# Mutating a minibinder against an NlpC/P60 domain protein

The target is an NlpC/P60 domain-containing protein from Rhodobacterales.

Target sequence: MDRRLTPFSGRVAHVSLSGVVNAPLTEGLQAQVIVPVANLCESPGGARDRQLMMGEAVTVIDRDQGHVFVMSAKDGYCGWMAESDLGQGPAPTHWVAAPGTHLYAEPQVQAPERMALSLGSRLAVVGAWGAWANTPHGFVPLRHLRALGDWYSDPVAVAESLLGTPYLWGGNSRFGLDCSGLVQLAMHSCGLPCPGDSDMQMSLGRQLAPNEPMKRGDMIFWKGHVALVVDRDRLIHANGHTMSVSIEGMKDAVARISAGGGGLVQTRQRV

Starting binder sequence: MSEERRQFLALARWLLSEDGDFDDDDDDDDDDGLREFFYYVFLGIEANPEEQRELREELGDEDFDRIRELFERFR

Every structure and every effect on binding described here is computed rather than measured.

## Design 1: Asp29Glu and Leu34Tyr

Problem: In binder helix 2, Asp29 has no steady target contact, while Leu34 rests against target Pro210 and Asn211. Are Asp29Glu and Leu34Tyr together tolerated without loss of predicted affinity?

Solution: Yes, and predicted affinity even improves. Tyr34 keeps both loop contacts, Glu29 grazes target Asn211, and binder Asp30 gains a hydrogen bond to that asparagine, although binder Glu4 leaves target Val265. The ring may cover the proline better, but neither mutation can be credited alone. This design becomes the reference, the best so far and the basis for further mutations.

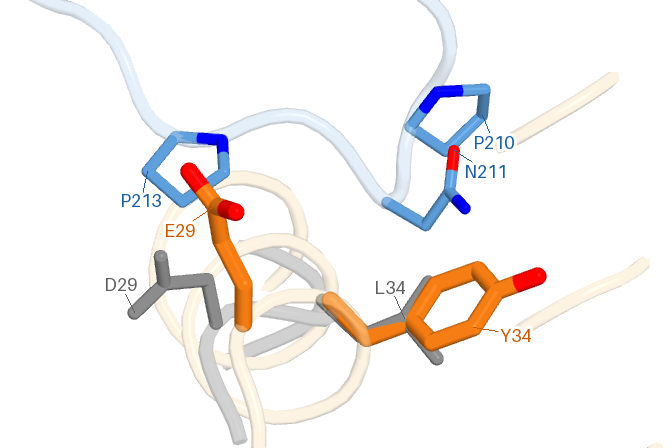
Leu34Tyr and Asp29Glu, with old side chains in gray, new ones in orange, and target Pro210, Asn211 and Pro213 in blue. The close-ups each come from a single predicted structure, whose polar contacts are dashed; the text follows the consensus of the predictions, so the two can differ.

## Design 2: Val41Tyr

Problem: Val41, in binder helix 2, only just reaches target Leu264. Would the Val41Tyr variant be expected to bind less well than the reference?

Solution: No, it is predicted to bind better. Tyr41 lies against Leu264, probably because its ring spans a gap that valine leaves open. Binder Ser2 also meets target Gln266, and binder Glu4 gains contacts with target Gln207 and Val265, while binder Glu36 loses its salt bridge to target Arg268. Tyr41 joins the reference.

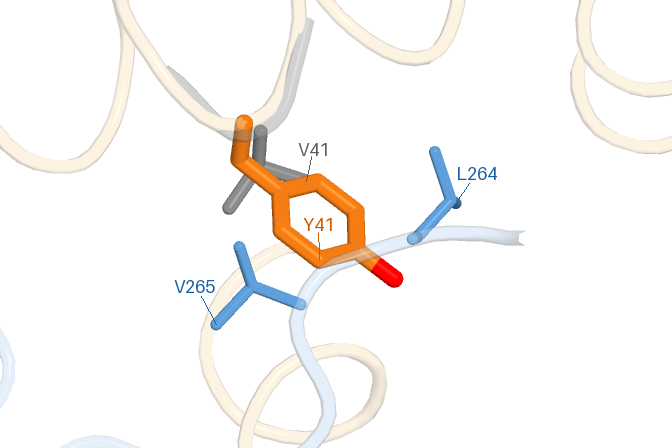
Val41Tyr beside target Leu264 and Val265.

## Design 3: Ser2Thr

Problem: Ser2, in the binder's N-terminal loop, touches Gln266 on a target strand. Can Ser2Thr be regarded as beneficial for predicted engagement of the target?

Solution: No, it is inconsequential in the model. Thr2 keeps the same contact, so its extra methyl group seems to add little. Binder Leu43 picks up target Val254, and binder Glu4 loses target Val265. The reference keeps Ser2.

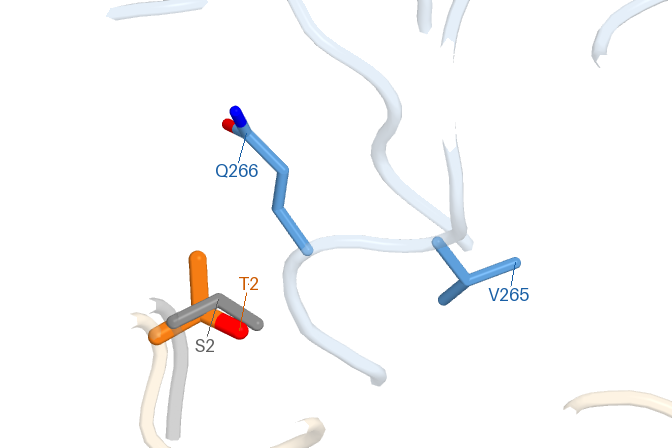
Ser2Thr with target Val265 and Gln266.

## Design 4: Glu4Ser

Problem: Glu4, in binder helix 1, lies along target Val265, Gln266 and Thr267, hydrogen-bonds to Gln207 and forms a salt bridge with Arg268. For the Glu4Ser variant, in which direction, if any, does predicted binding change?

Solution: Upward: predicted binding improves. Ser4 sits against target Val265 and Gln266 and hydrogen-bonds to the Gln266 backbone through both its side chain and its backbone. Binder Glu3 also pairs with that backbone, binder Gln7 bonds to the backbone of target Leu208, and binder Glu36 regains target Arg268. A small residue probably lets the two main chains approach closely enough to pair. Ser4 is carried forward.

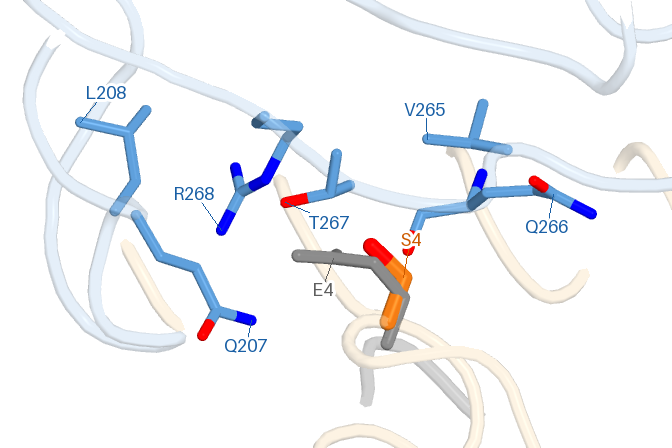
Glu4Ser among target Gln207, Leu208 and Val265 through Arg268.

## Design 5: Ser2Leu and Arg5Val

Problem: Binder Ser2 touches target Gln266, and Arg5, in binder helix 1, brushes target Leu264. What is the expected binding outcome of Ser2Leu with Arg5Val?

Solution: Binding is expected to be greatly diminished. Neither new residue holds a steady contact. Binder Glu3 loses target Gln207 and its backbone bond to Gln266, and binder Ser4 loses target Val265. The hydrophobic pair seems to dislodge the N-terminus, though either mutation could be responsible. Both are discarded.

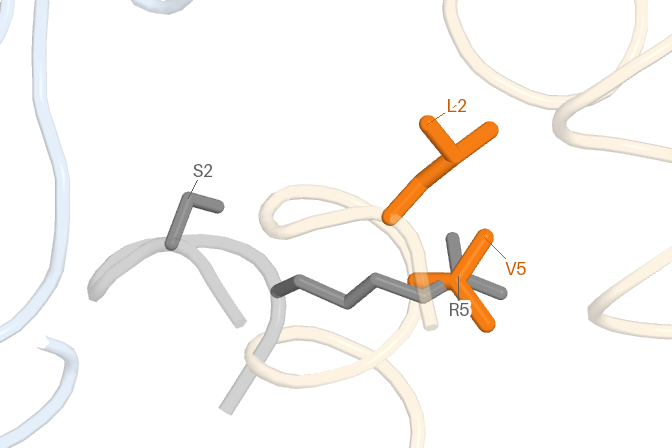
Ser2Leu and Arg5Val, with the old binder superimposed on the new pose.

## Design 6: Glu36Ile

Problem: Glu36, in binder helix 2, contacts target Pro213 and Met214, hydrogen-bonds to the Met214 backbone and forms salt bridges with Arg232 and Arg268. Is Glu36Ile tolerated without loss of predicted affinity?

Solution: No, predicted affinity falls. Ile36 finds no lasting partner, and target Arg232 also loses its salt bridge with binder Asp32 and its backbone bond with binder Tyr40. A site flanked by two arginines likely needs a carboxylate, whose charge and hydrogen bonding isoleucine cannot supply. Glu36 stays.

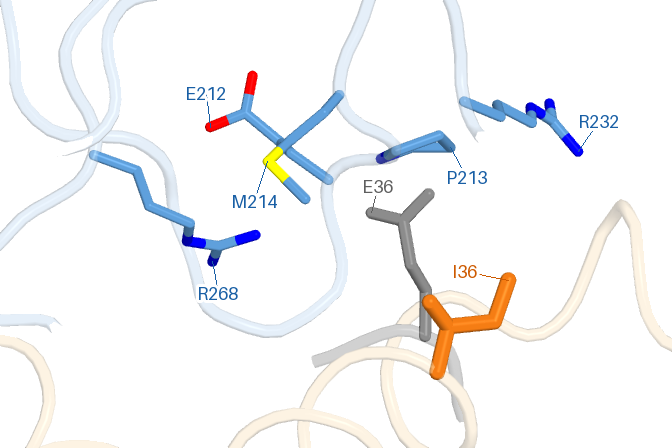
Glu36Ile with target Glu212, Pro213, Met214, Arg232 and Arg268.

## Design 7: Ser2Thr

Problem: Binder Ser2 still touches target Gln266, but the reference now carries Ser4. Would the Ser2Thr variant be expected to bind less well than this reference?

Solution: No, it is predicted to bind about as well. Thr2 preserves the contact, suggesting that either small hydroxyl side chain suits this polar neighbor. The reference is unchanged.

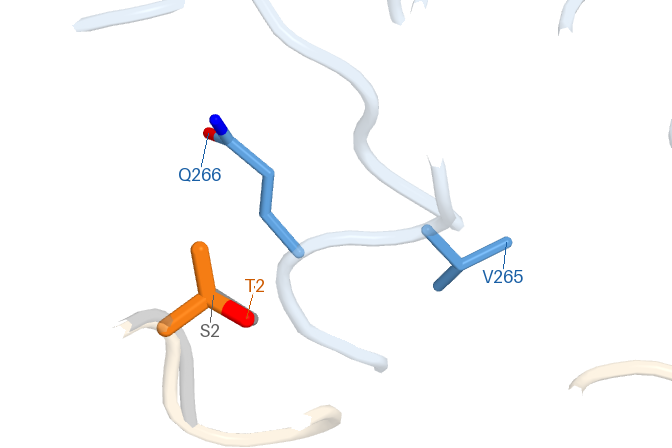
Ser2Thr next to target Val265 and Gln266.

## Design 8: Glu3Arg and Glu51Ala

Problem: Glu3, in binder helix 1, touches target Gln207 and pairs backbones with Gln266. Glu51, in binder helix 3, leans on target Leu264. Can Glu3Arg with Glu51Ala be regarded as beneficial for predicted engagement?

Solution: No, the pair is computed to be inconsequential. The existing contacts persist, while Arg3 reaches target Thr267 and hydrogen-bonds to Gln269 and the Met202 backbone. Binder Gln7 also bonds to target Gln207. This design alone cannot distinguish two neutral mutations from two that cancel. Neither is kept.

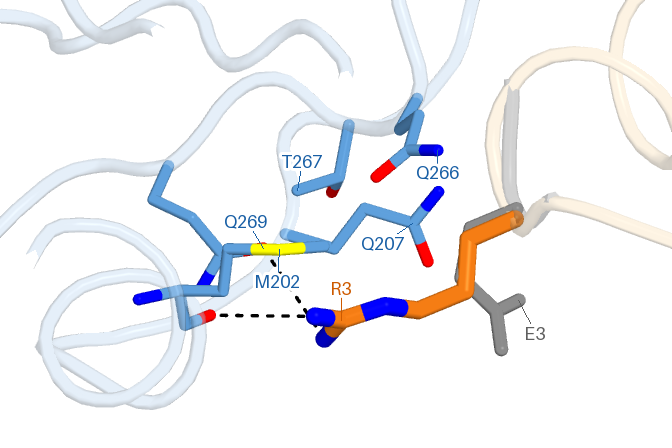
Glu3Arg with target Met202, Gln207, Gln266, Thr267 and Gln269.

## Design 9: Glu51Ala

Problem: Binder Glu51 has target Leu264 as its only partner. For the Glu51Ala variant alone, which way, if any, does predicted binding move?

Solution: There is no predicted change in either direction. Ala51 still touches Leu264, so the carboxylate probably contributes little beside this nonpolar residue. The reference retains Glu51.

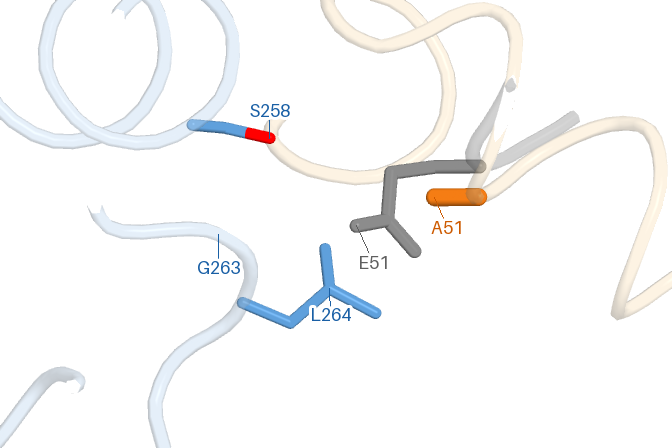
Glu51Ala near target Ser258, Gly263 and Leu264.

## Design 10: Glu3Arg

Problem: Binder Glu3 meets target Gln207 and the Gln266 backbone. What is the expected binding outcome of Glu3Arg alone?

Solution: Binding is expected to be unchanged. Arg3 again adds target Met202, Thr267 and Gln269 as partners, and binder Gln7 bonds to target Gln207. These gains may only repay the cost of ordering and desolvating a long side chain, while the backbone bond survives with either charge. Glu3 remains.

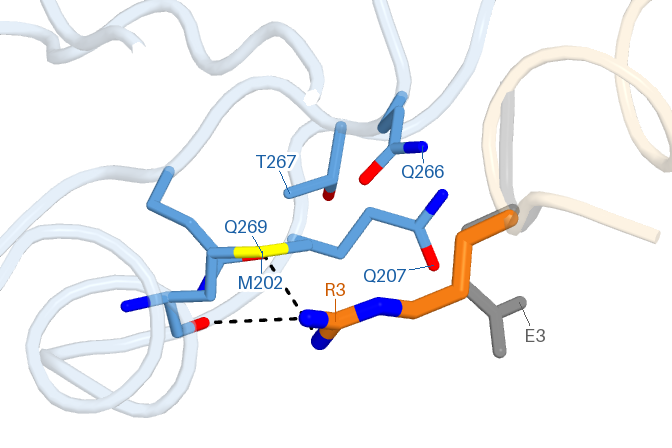
Glu3Arg amid target Met202, Gln207, Gln266, Thr267 and Gln269.

## Design 11: Asp63Asn

Problem: Asp63, in binder helix 4, makes no persistent target contact. Is Asp63Asn tolerated without loss of predicted affinity?

Solution: Yes, it is tolerated with predicted affinity unchanged. Asn63 also stays out of the interface, which probably explains why removing the charge matters little. The mutation is not adopted.

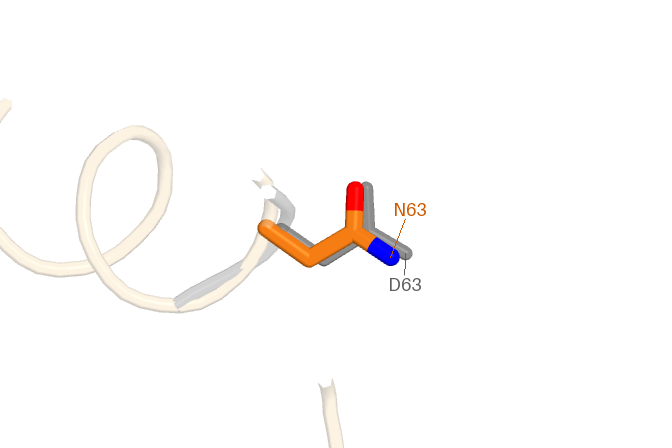
Asp63Asn, with no target residue near enough to be drawn.

## Design 12: Ser2Thr and Glu3Arg

Problem: Binder Ser2 and Glu3 both engage target Gln266, and Glu3 also touches target Gln207. Would a variant combining Ser2Thr and Glu3Arg be expected to bind less well than the reference?

Solution: No, about as well in the model. The original contacts hold, and binder Gln7 bonds to target Gln207. Arg3 lacks its extra partners this time, which supports the idea that they contribute little. The reference stands.

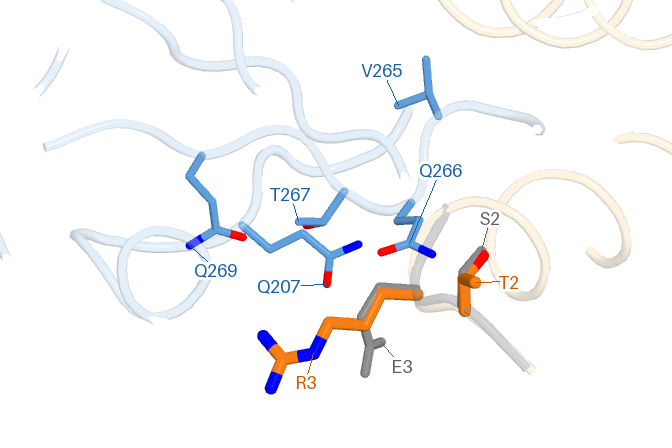
Ser2Thr and Glu3Arg with target Gln207, Val265, Gln266, Thr267 and Gln269.

## Design 13: Asp31Ser

Problem: Asp31 lies in the acidic stretch of binder helix 2 and has no regular target partner. Can Asp31Ser be regarded as beneficial for predicted engagement?

Solution: No, it is predicted to be inconsequential. Ser31 finds no partner either, so this particular charge appears dispensable. The reference keeps Asp31.

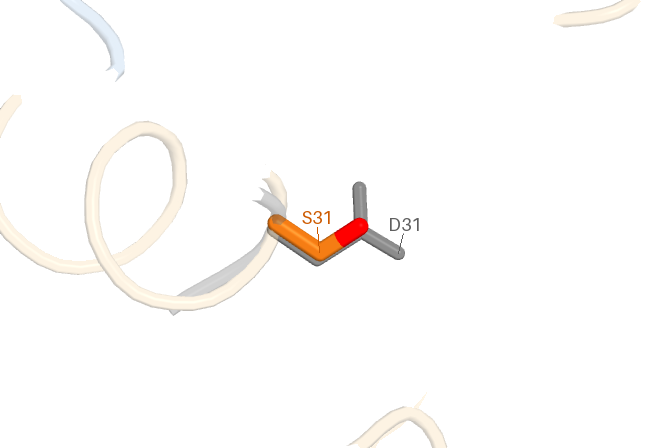
Asp31Ser, with no target residue close enough to show.

## Design 14: Tyr41Arg

Problem: Binder Tyr41 rests on Leu264 in a target loop. For the Tyr41Arg variant, what is the direction of any predicted change in binding?

Solution: Downward: predicted binding deteriorates. Arg41 still touches Leu264 and bonds to the backbone of target Val265, and the backbone of binder Asp32 gains a bond to target Arg232. However, binder Ser2 and Glu3 let go of target Gln266, and Glu3 also loses target Gln207. A flexible, charged side chain probably covers leucine less well than a ring and may unsettle the N-terminus. Tyr41 stays.

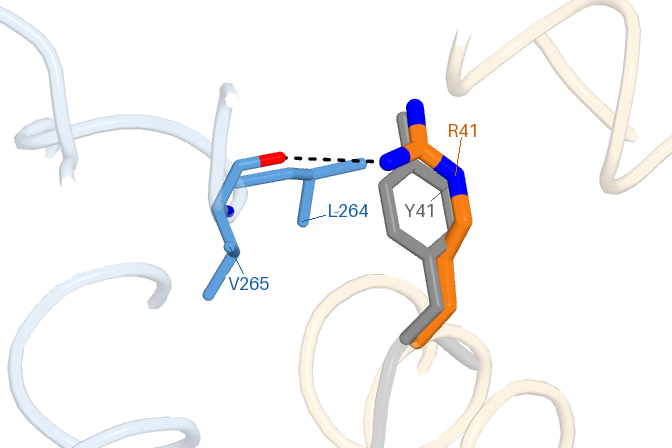
Tyr41Arg beside target Leu264 and Val265.

## Design 15: Asp32Val

Problem: Asp32, in binder helix 2, forms a salt bridge with target Arg232. What is the expected binding outcome of Asp32Val?

Solution: Binding is expected to stay about the same. Val32 trades the salt bridge for contact with target Pro213. Either this nonpolar contact compensates, or the bridge is worth little to begin with. The mutation is not carried forward.

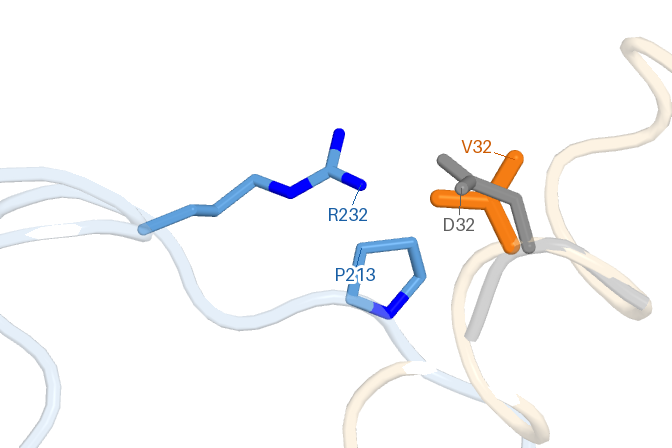
Asp32Val with target Pro213 and Arg232.

## Design 16: Tyr41Phe

Problem: Binder Tyr41 lies against target Leu264. Is Tyr41Phe, which removes only the hydroxyl, tolerated without loss of predicted affinity?

Solution: Yes, computed affinity is unchanged. Phe41 maintains the leucine contact. Since valine and arginine both fare worse than tyrosine, the aromatic ring is likely the useful feature. The reference retains Tyr41.

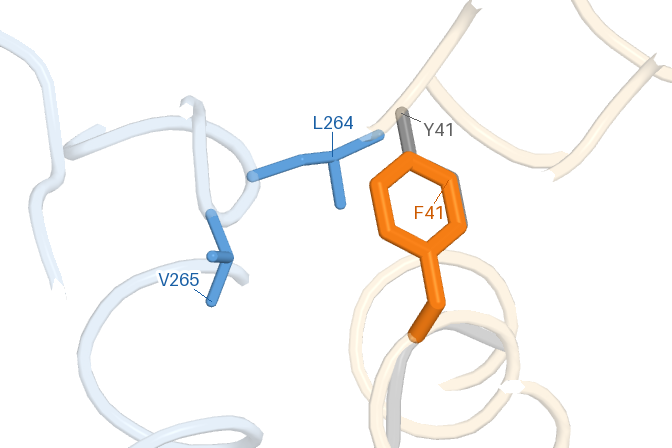
Tyr41Phe next to target Leu264 and Val265.

## Design 17: Ser4Gly

Problem: Binder Ser4 touches target Val265 and Gln266 and bonds to the Gln266 backbone through its hydroxyl and its main chain. Would the Ser4Gly variant be expected to bind less well than the reference?

Solution: No, it is predicted to bind about as well. Gly4 keeps only the bond between the backbones. Serine's advantage over glutamate therefore probably comes from shedding bulk or charge, with little owed to the hydroxyl. Ser4 remains.

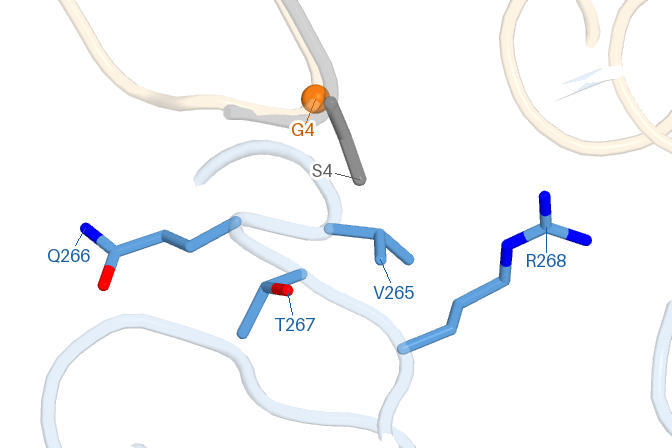
Ser4Gly with target Val265, Gln266, Thr267 and Arg268.

## What the predictions favor

Design 4 is the best overall. It carries Glu4Ser, Asp29Glu, Leu34Tyr and Val41Tyr, has a confidently modelled interface, and is predicted to bind far better than the starting binder.

Final binder sequence: MSESRRQFLALARWLLSEDGDFDDDDDDEDDDGYREFFYYYFLGIEANPEEQRELREELGDEDFDRIRELFERFR

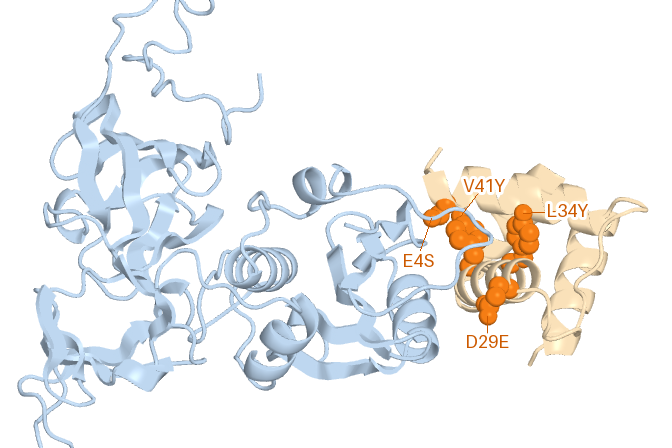
The final complex, with the target in pale blue, the binder in pale orange and the side chains that differ from the start as orange spheres.

At the binder's N-terminus, the predictions favor backbone pairing of positions 3 and 4 with target Gln266, supported by a small residue, serine or glycine, at position 4. Position 2 accepts serine or threonine, and position 3 accepts glutamate or arginine.

In binder helix 2, they favor glutamate at position 36, facing target Arg232 and Arg268, and an aromatic ring at position 41, against target Leu264. Binder Tyr34, on target Pro210 and Asn211, is favored together with binder Glu29, though their separate effects are unknown. Binder Phe37, Tyr39, Tyr40, Leu43, Ile45 and Ala47 supply further, largely nonpolar contact, and Gly44 and Asn48 hydrogen-bond to target Ser258, but alternatives there are untested. The mutations tried at binder positions 31, 32, 51 and 63 make little difference.

The predictions disfavor glutamate at binder position 4, isoleucine at 36, valine or arginine at 41, and the hydrophobic combination of Leu2 and Val5. They give little reason to pursue extra side-chain hydrogen bonds, especially at the expense of backbone pairing with the target strand.